The target is an SCP2 sterol-binding domain-containing protein from Chloroflexota.

Target sequence: MPIPDTAKEIIEAMPRAFQPEKAQGLRATYQLELSGEGGGTWVMEIADGRCQVREGRADAPDGTLTMAASDYVALAKGELDVMGAFMSGRIQFQGDLGLAAKLPSLFKR

Starting binder sequence: SMLLQLIVIIYLVLHLIVFLYYAGLVNPSKEEFRKIVKKEAKEIRKLLKKSKDPKVKKYFNEEIEELEEDAEEAIKEADD

This is the structural model for those sequences.
């Protein structure tokens, strides 16, 4: 299978792995802002045992991750120096870290 | 805190990398995948040594151990 050409393919694949039984009572809205070619803004909304991803912006997300689309693809491939990118300001996060840290367990590995 | 931000961000990255490998959306060699997982897990462990919050250390050490086990299982299943 070819490597995903766009961040969109990676981001929009996530809901398929969502596990509703692990998300009881959890409500979370996280925004991803990707700059440059192949970029855009996506919102992941988790509520009522459902997970949806859409293009667009949320009014009051619990957190926002901001970076270049090219960096996001490199990150997904294990090719990005994540600490270096964060320390230089290429990766920026605003919002609720504690809630964000719980999100991965809601998805099938 | 900046330390916690780094820990969480690298943890989210590690989860994404393992997920994409299981989903077949990214296909590094088994050796490359193992190396990537070890590298990211090592980075988080270094940061956890700096944390003074025992709940943070416990949570992420347990999560990383589980992720490393899941990654090895994914590699073994790919051998078939």
């Amino acid at each position: 299978m070819p490597i995903p050409d766009t961040a969109k393919e990676i981001i929009e694949a996530m809901p398929r792995a969502f596990q509703p039984e692990k998300a009881q009572g959890l409500r979370a809205t996280y925004q991803l802002e990707l700059s440059g070619e192949g970029g855009g803004t996506w919102v992941m909304e988790i509520a009522d045992g459902r997970c949806q991803v859409r293009e667009g912006r949320a009014d009051a997300p619990d957190g926002t991750l901001t970076m270049a689309a090219s960096d996001y693809v490199a990150l997904a491939k294990g090719e990005l120096d994540v600490m270096g990118a964060f320390m230089s300001g290429r990766i920026q996060f605003q919002g609720d870290l504690g809630l964000a840290a719980k999100l991965p367990s809601l998805f099938k590995r | 805190s900046m330390l916690l931000q780094l820990i969480v961000i690298i943890y989210l990255v590690l989860h994404l990398i393992v997920f994409l490998y299981y989903a077949g959306l990214v296909n590094p060699s088994k050796e490359e995948f193992r190396k990537i997982v070890k590298k990211e897990a090592k980075e988080i462990r270094k940061l956890l040594k700096k944390s003074k919050d025992p709940k943070v250390k416990k949570y992420f050490n347990e999560e990383i151990e589980e992720l490393e086990e899941d990654a090895e299982e994914a590699i073994k299943e790919a051998d078939d």

All structures here are computed, and the binding outcomes are estimated from them rather than measured.

What happens when L12Y puts a tyrosine in the binder's first helix?

Prediction: This design is predicted to bind far worse than the start. Binder L12 rests against target P104. Tyrosine keeps that contact and adds a hydrogen bond to target Y72. Nearby, binder V8 gains target A100 and binder H15 gains target F107, while binder Y11 loses target A101. The contacts alone do not explain so large a drop, though a bulky ring with a polar tip may fit poorly here.

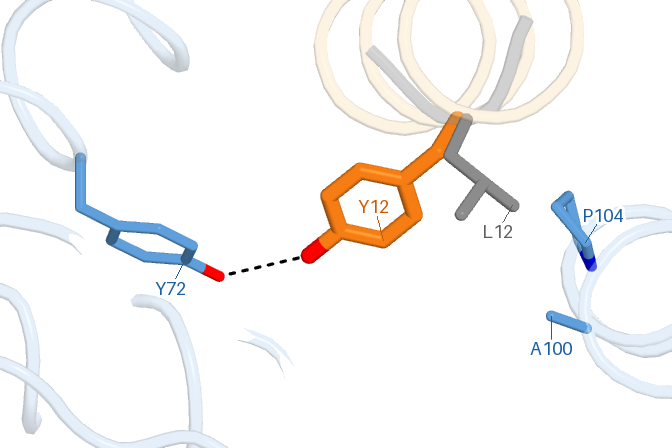
L12Y beside target Y72, A100 and P104, with the old side chain in gray, the new one in orange and target residues in blue. Each close-up shows one of several predicted models, with close polar atoms joined by dashes; the text follows the consensus of the predictions, so the two can differ.

How does I36S, in the binder's second helix, compare with the start?

Prediction: It is predicted to bind worse. Binder I36 lies against G78 in a target loop. Serine instead makes a hydrogen bond to that glycine's backbone, and binder I17 also comes into contact with the glycine. The new bond may not repay the loss of isoleucine's nonpolar surface.

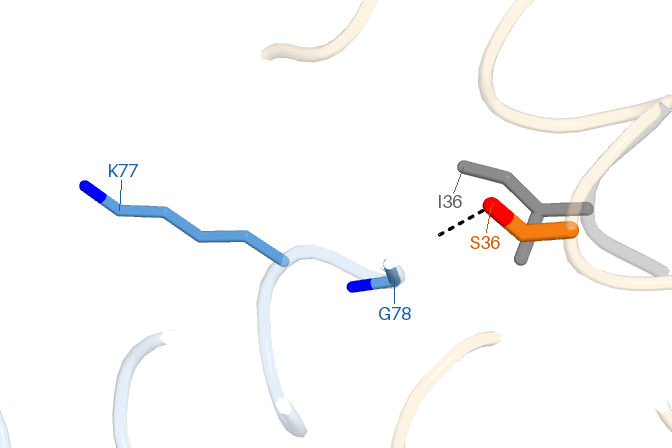
I36S shown with target K77 and G78.

What does I9Y do in the first helix?

Prediction: The mutant is predicted to bind far worse than the start. Binder I9 nestles against the hydrophobic target residues F86 and I91. With tyrosine, the binder cannot be placed reliably, so its new contacts are unknown. The site may lack room for the ring or a partner for its hydroxyl.

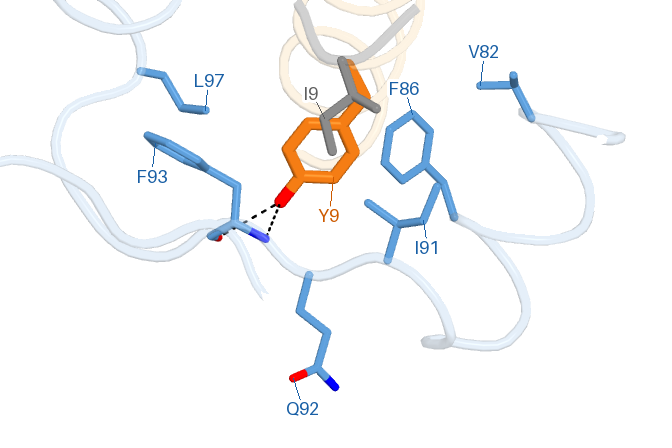
I9Y among target V82, F86, I91, F93 and L97.

What about methionine at the same position, I9M?

Prediction: Predicted binding is again far worse than for the start. Methionine still meets target F86 but exchanges target I91 for F93, a strand residue, and binder I10 picks up target M83. Methionine is nonpolar, so hydrophobicity alone seems insufficient. Both replacements suggest that the compact, branched shape of isoleucine matters.

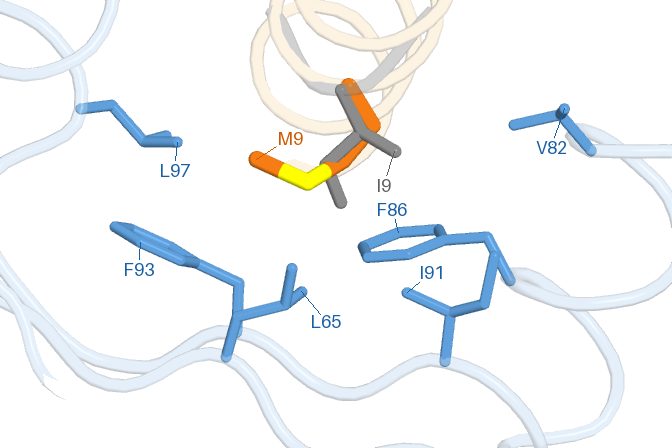
I9M with target residues including F86, I91 and F93.

How does the first helix respond to L6H?

Prediction: This design is expected to bind far worse, and the start remains the current lead. Binder L6 sits against M83 and F86 on a target helix. The histidine variant's modelled position is too uncertain to read contacts from. A polar imidazole is plausibly a poor match for these greasy side chains.

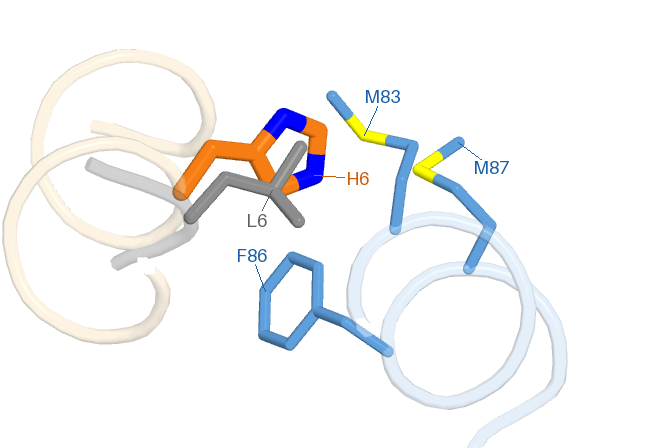
L6H next to target M83, F86 and M87.

What follows from L20M, near the end of the first helix?

Prediction: Binding is predicted to be worse than for the current lead. Binder L20 touches target I10 and A76, whereas methionine retains only target I10. Binder I17 gains target G78. A longer, more flexible side chain may be awkward to accommodate at this spot.

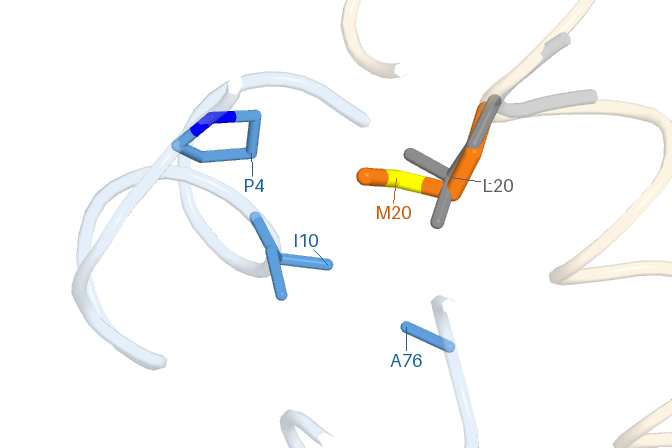
L20M alongside target P4, I10 and A76.

What is the effect of the neighboring mutation F19T?

Prediction: The design is predicted to bind worse. The ring of binder F19 covers target M14 and A17, and threonine trades these for a hydrogen bond to the backbone of target K108. Binder L16 gains target M14 but loses A76, while binder M2 and I10 lose target F86 and V82, respectively. A small polar residue probably cannot replace the broad aromatic surface.

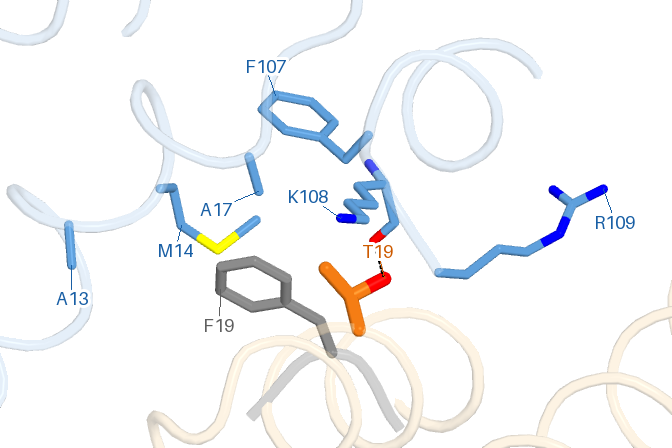
F19T with target residues including M14, A17 and K108.

How does I10S, in the middle of the binder's first helix, fare?

Prediction: It is predicted to bind better and becomes the current lead, so I10S is carried forward. Binder I10 presses on target V82, which serine only grazes. Binder L6 now reaches that valine and binder I17 meets target A76, although binder I36 and L47 lose target G78 and M83, respectively. Removing bulk may let the first helix settle more comfortably against the target.

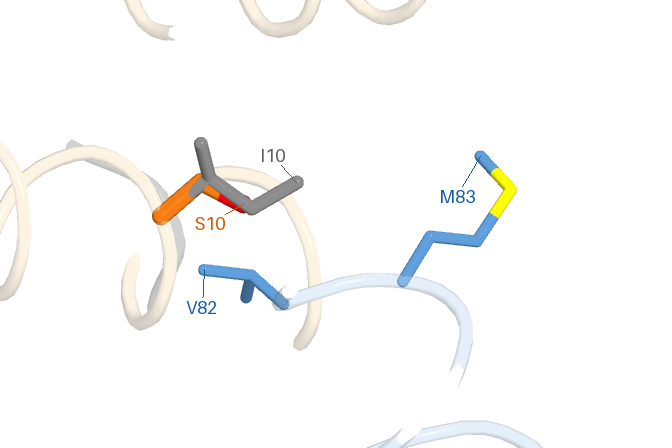
I10S near target V82 and M83.

What happens when L4F is added near the start of the first helix?

Prediction: The result is expected to bind worse than the current lead. Binder L4 contacts target L97, and phenylalanine keeps that partner while extending to target G98. No lost contact accounts for the decline. The rigid ring may simply fit less well than leucine.

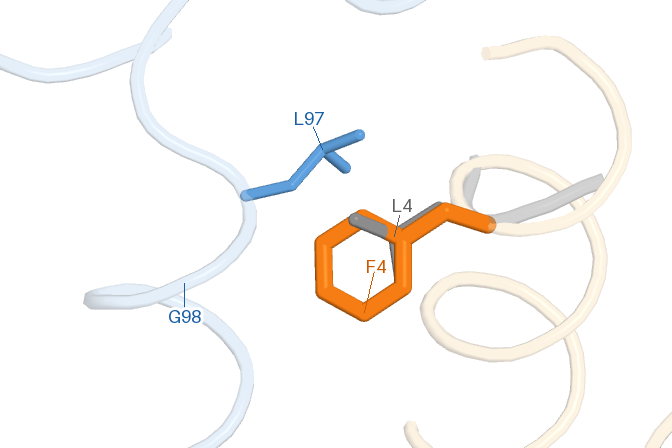
L4F beside target L97 and G98.

What does L20A do to the current lead?

Prediction: This design is predicted to bind better, making I10S+L20A the current lead. Alanine keeps target I10 and gives up target A76. Binder F19 and L25 now also reach target I10, and binder L16 gains target L75. Binder L6 loses target V82, and binder H15 loses a hydrogen bond to the backbone of target P104. Methionine at position 20 also gave up target A76, with the opposite outcome on the earlier lead, so size seems the likelier cause: a small, helix-friendly residue may let its neighbors approach.

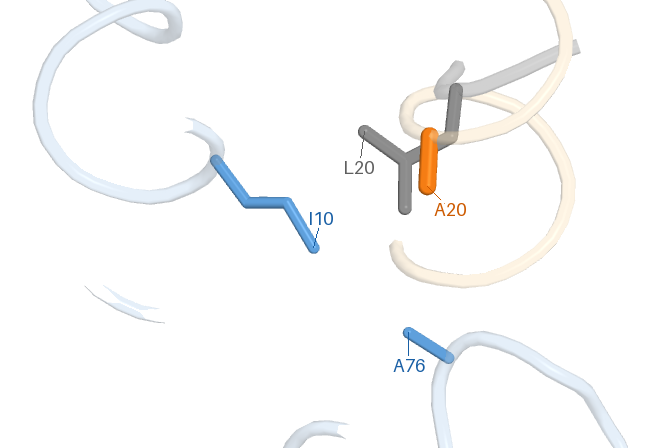
L20A shown with target I10 and A76.

How does Y22R, at the end of the first helix, affect binding?

Prediction: Predicted binding is about the same, and the mutation is not kept. Binder Y22 only brushes target R109. Arginine lies along that loop residue and makes a hydrogen bond to its backbone. Any benefit may be offset by bringing positive charges together.

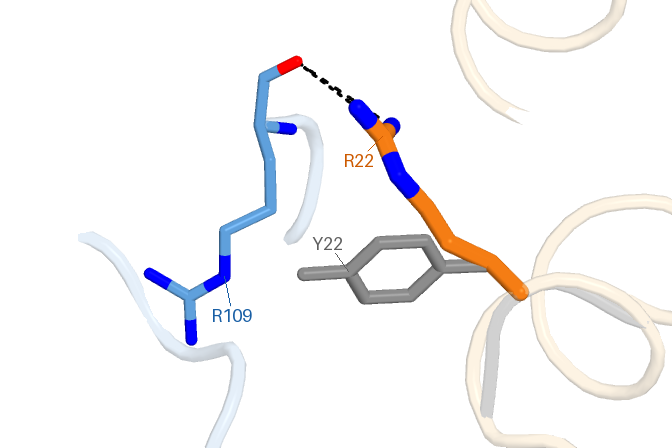
Y22R next to target R109.

What comes of D70Y in the binder's third helix?

Prediction: The design is expected to bind about as well as the current lead, which stays in place. Binder D70 forms a salt bridge with target R109. Tyrosine instead leans on target K108 and R109, with a hydrogen bond to the latter's backbone. Binder E63 and E66 form salt bridges with target K108, and binder H15 regains its bond to target P104. These arrangements seem to be roughly equivalent.

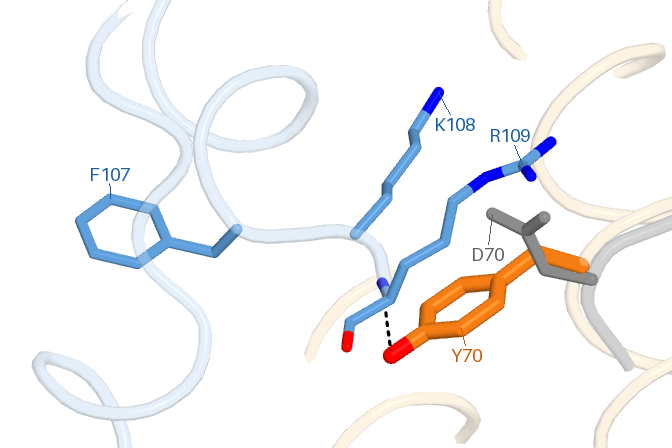
D70Y alongside target F107, K108 and R109.

What if I17F places a ring in the first helix?

Prediction: It is predicted to bind worse than the current lead. Binder I17 touches target A76, whereas phenylalanine lies against target K77 and G78. Binder F19 and A20 both lose target I10, and binder L25 loses target E9. The larger side chain may lever this end of the helix away from the target.

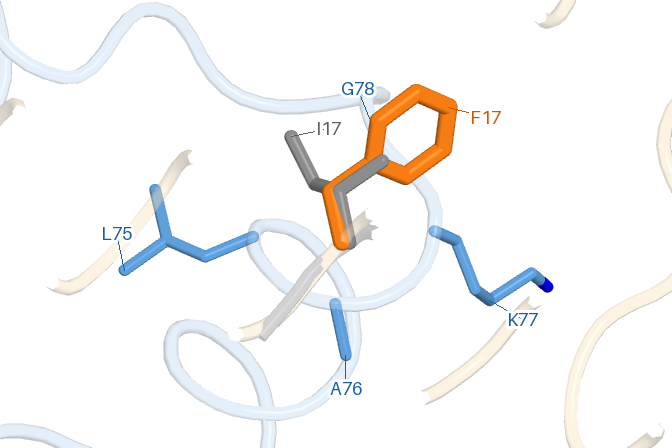
I17F with target L75, A76, K77 and G78.

How does A74Q, in the third helix, compare?

Prediction: Computed binding is essentially unchanged, so alanine stays. Binder A74 has no consistent target partner, and glutamine just reaches target R109. Binder H15 and L67 also gain contact with that arginine, and binder E63 forms a salt bridge to it. Extra interactions with this terminal residue appear to be worth little, perhaps because it is mobile.

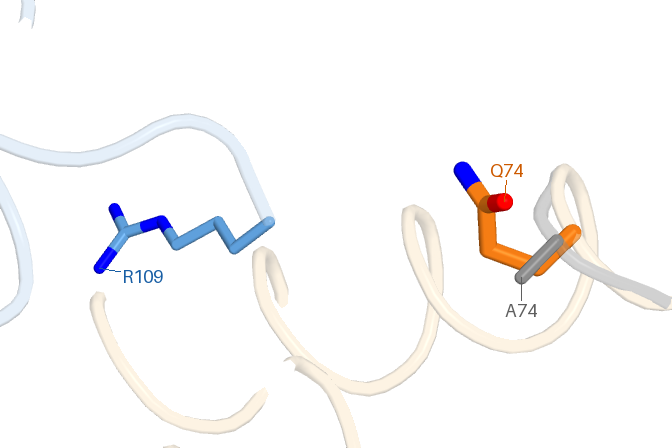
A74Q near target R109.

What is the effect of V8Y in the first helix?

Prediction: This variant is predicted to bind worse than the current lead. Valine and tyrosine both contact target L97 and A101, and binder I17 gains target G78. The contacts offer no clear cause, although tyrosine may crowd a space that suits valine.

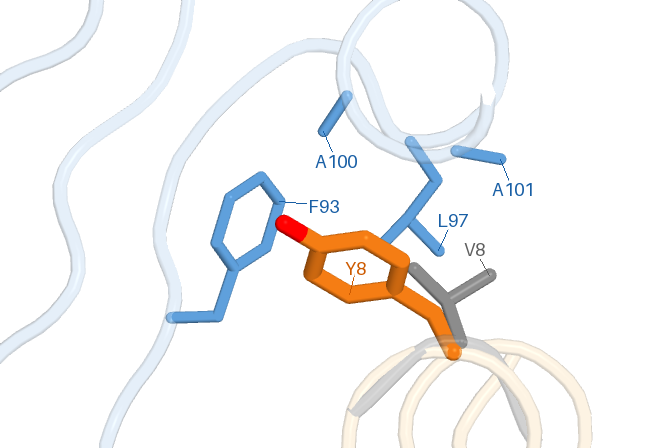
V8Y among target F93, L97, A100 and A101.

What happens when E73D shortens an acidic side chain in the third helix?

Prediction: The design is predicted to bind much like the current lead and is not carried forward. Binder E73 makes only glancing contact with target R109, and aspartate has no lasting contact with the target. Elsewhere, binder I9 gains target F93. With the charge preserved and the original contact marginal, there is probably little to lose.

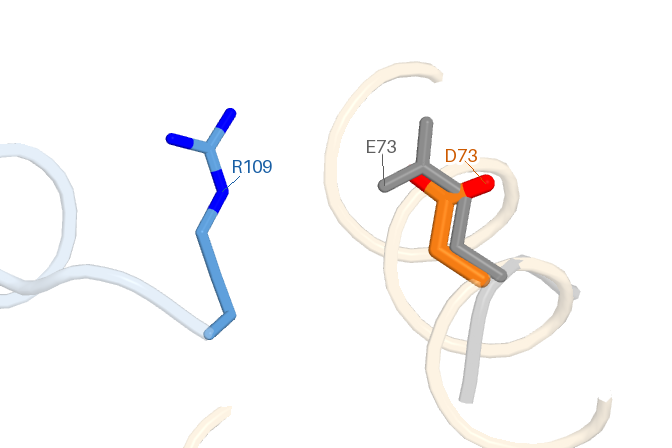
E73D shown with target R109.

Which design ranks highest overall?

Prediction: I10S+L20A does. It is predicted to bind far better than the start, and its interface is modelled with confidence.

Its sequence: SMLLQLIVISYLVLHLIVFAYYAGLVNPSKEEFRKIVKKEAKEIRKLLKKSKDPKVKKYFNEEIEELEEDAEEAIKEADD

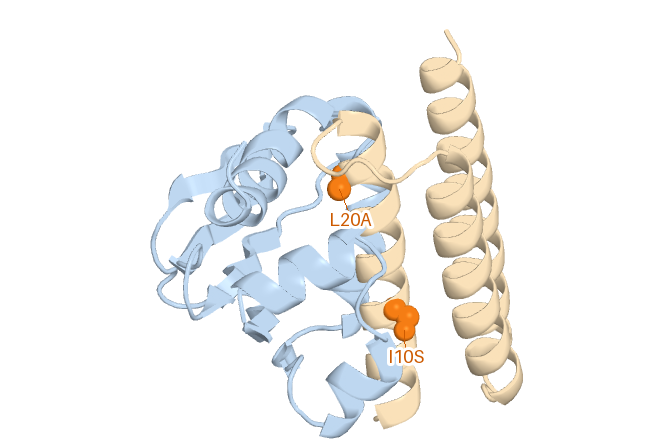
The whole I10S+L20A complex, with the target in pale blue, the binder in pale orange and the side chains that differ from the start as orange spheres.

What does this target want from a binder?

The predictions favor a largely hydrophobic first helix with closely fitted side chains. Binder L6 against target M83 and F86, binder I9 against target F86 and I91, and binder L12 against target P104 are the most sensitive positions tested, and each does best with its branched aliphatic residue. Binder L4 and V8 by target L97, and binder I17 by target A76, also rank above their aromatic replacements. A ring is favored at binder F19, which meets target I10, A13 and M14 in the best design, and isoleucine is preferred to serine at binder position 36, beside target G78.

Small residues are favored at binder positions 10 and 20, where serine and alanine seem to leave room for their neighbors to pack. The predictions argue against adding bulk along the helix's contact face and against trading nonpolar packing for a backbone hydrogen bond. Mutations around target R109, at binder positions 22, 70, 73 and 74, leave predicted binding about the same, so the fit of the first helix deserves attention ahead of extra contacts there.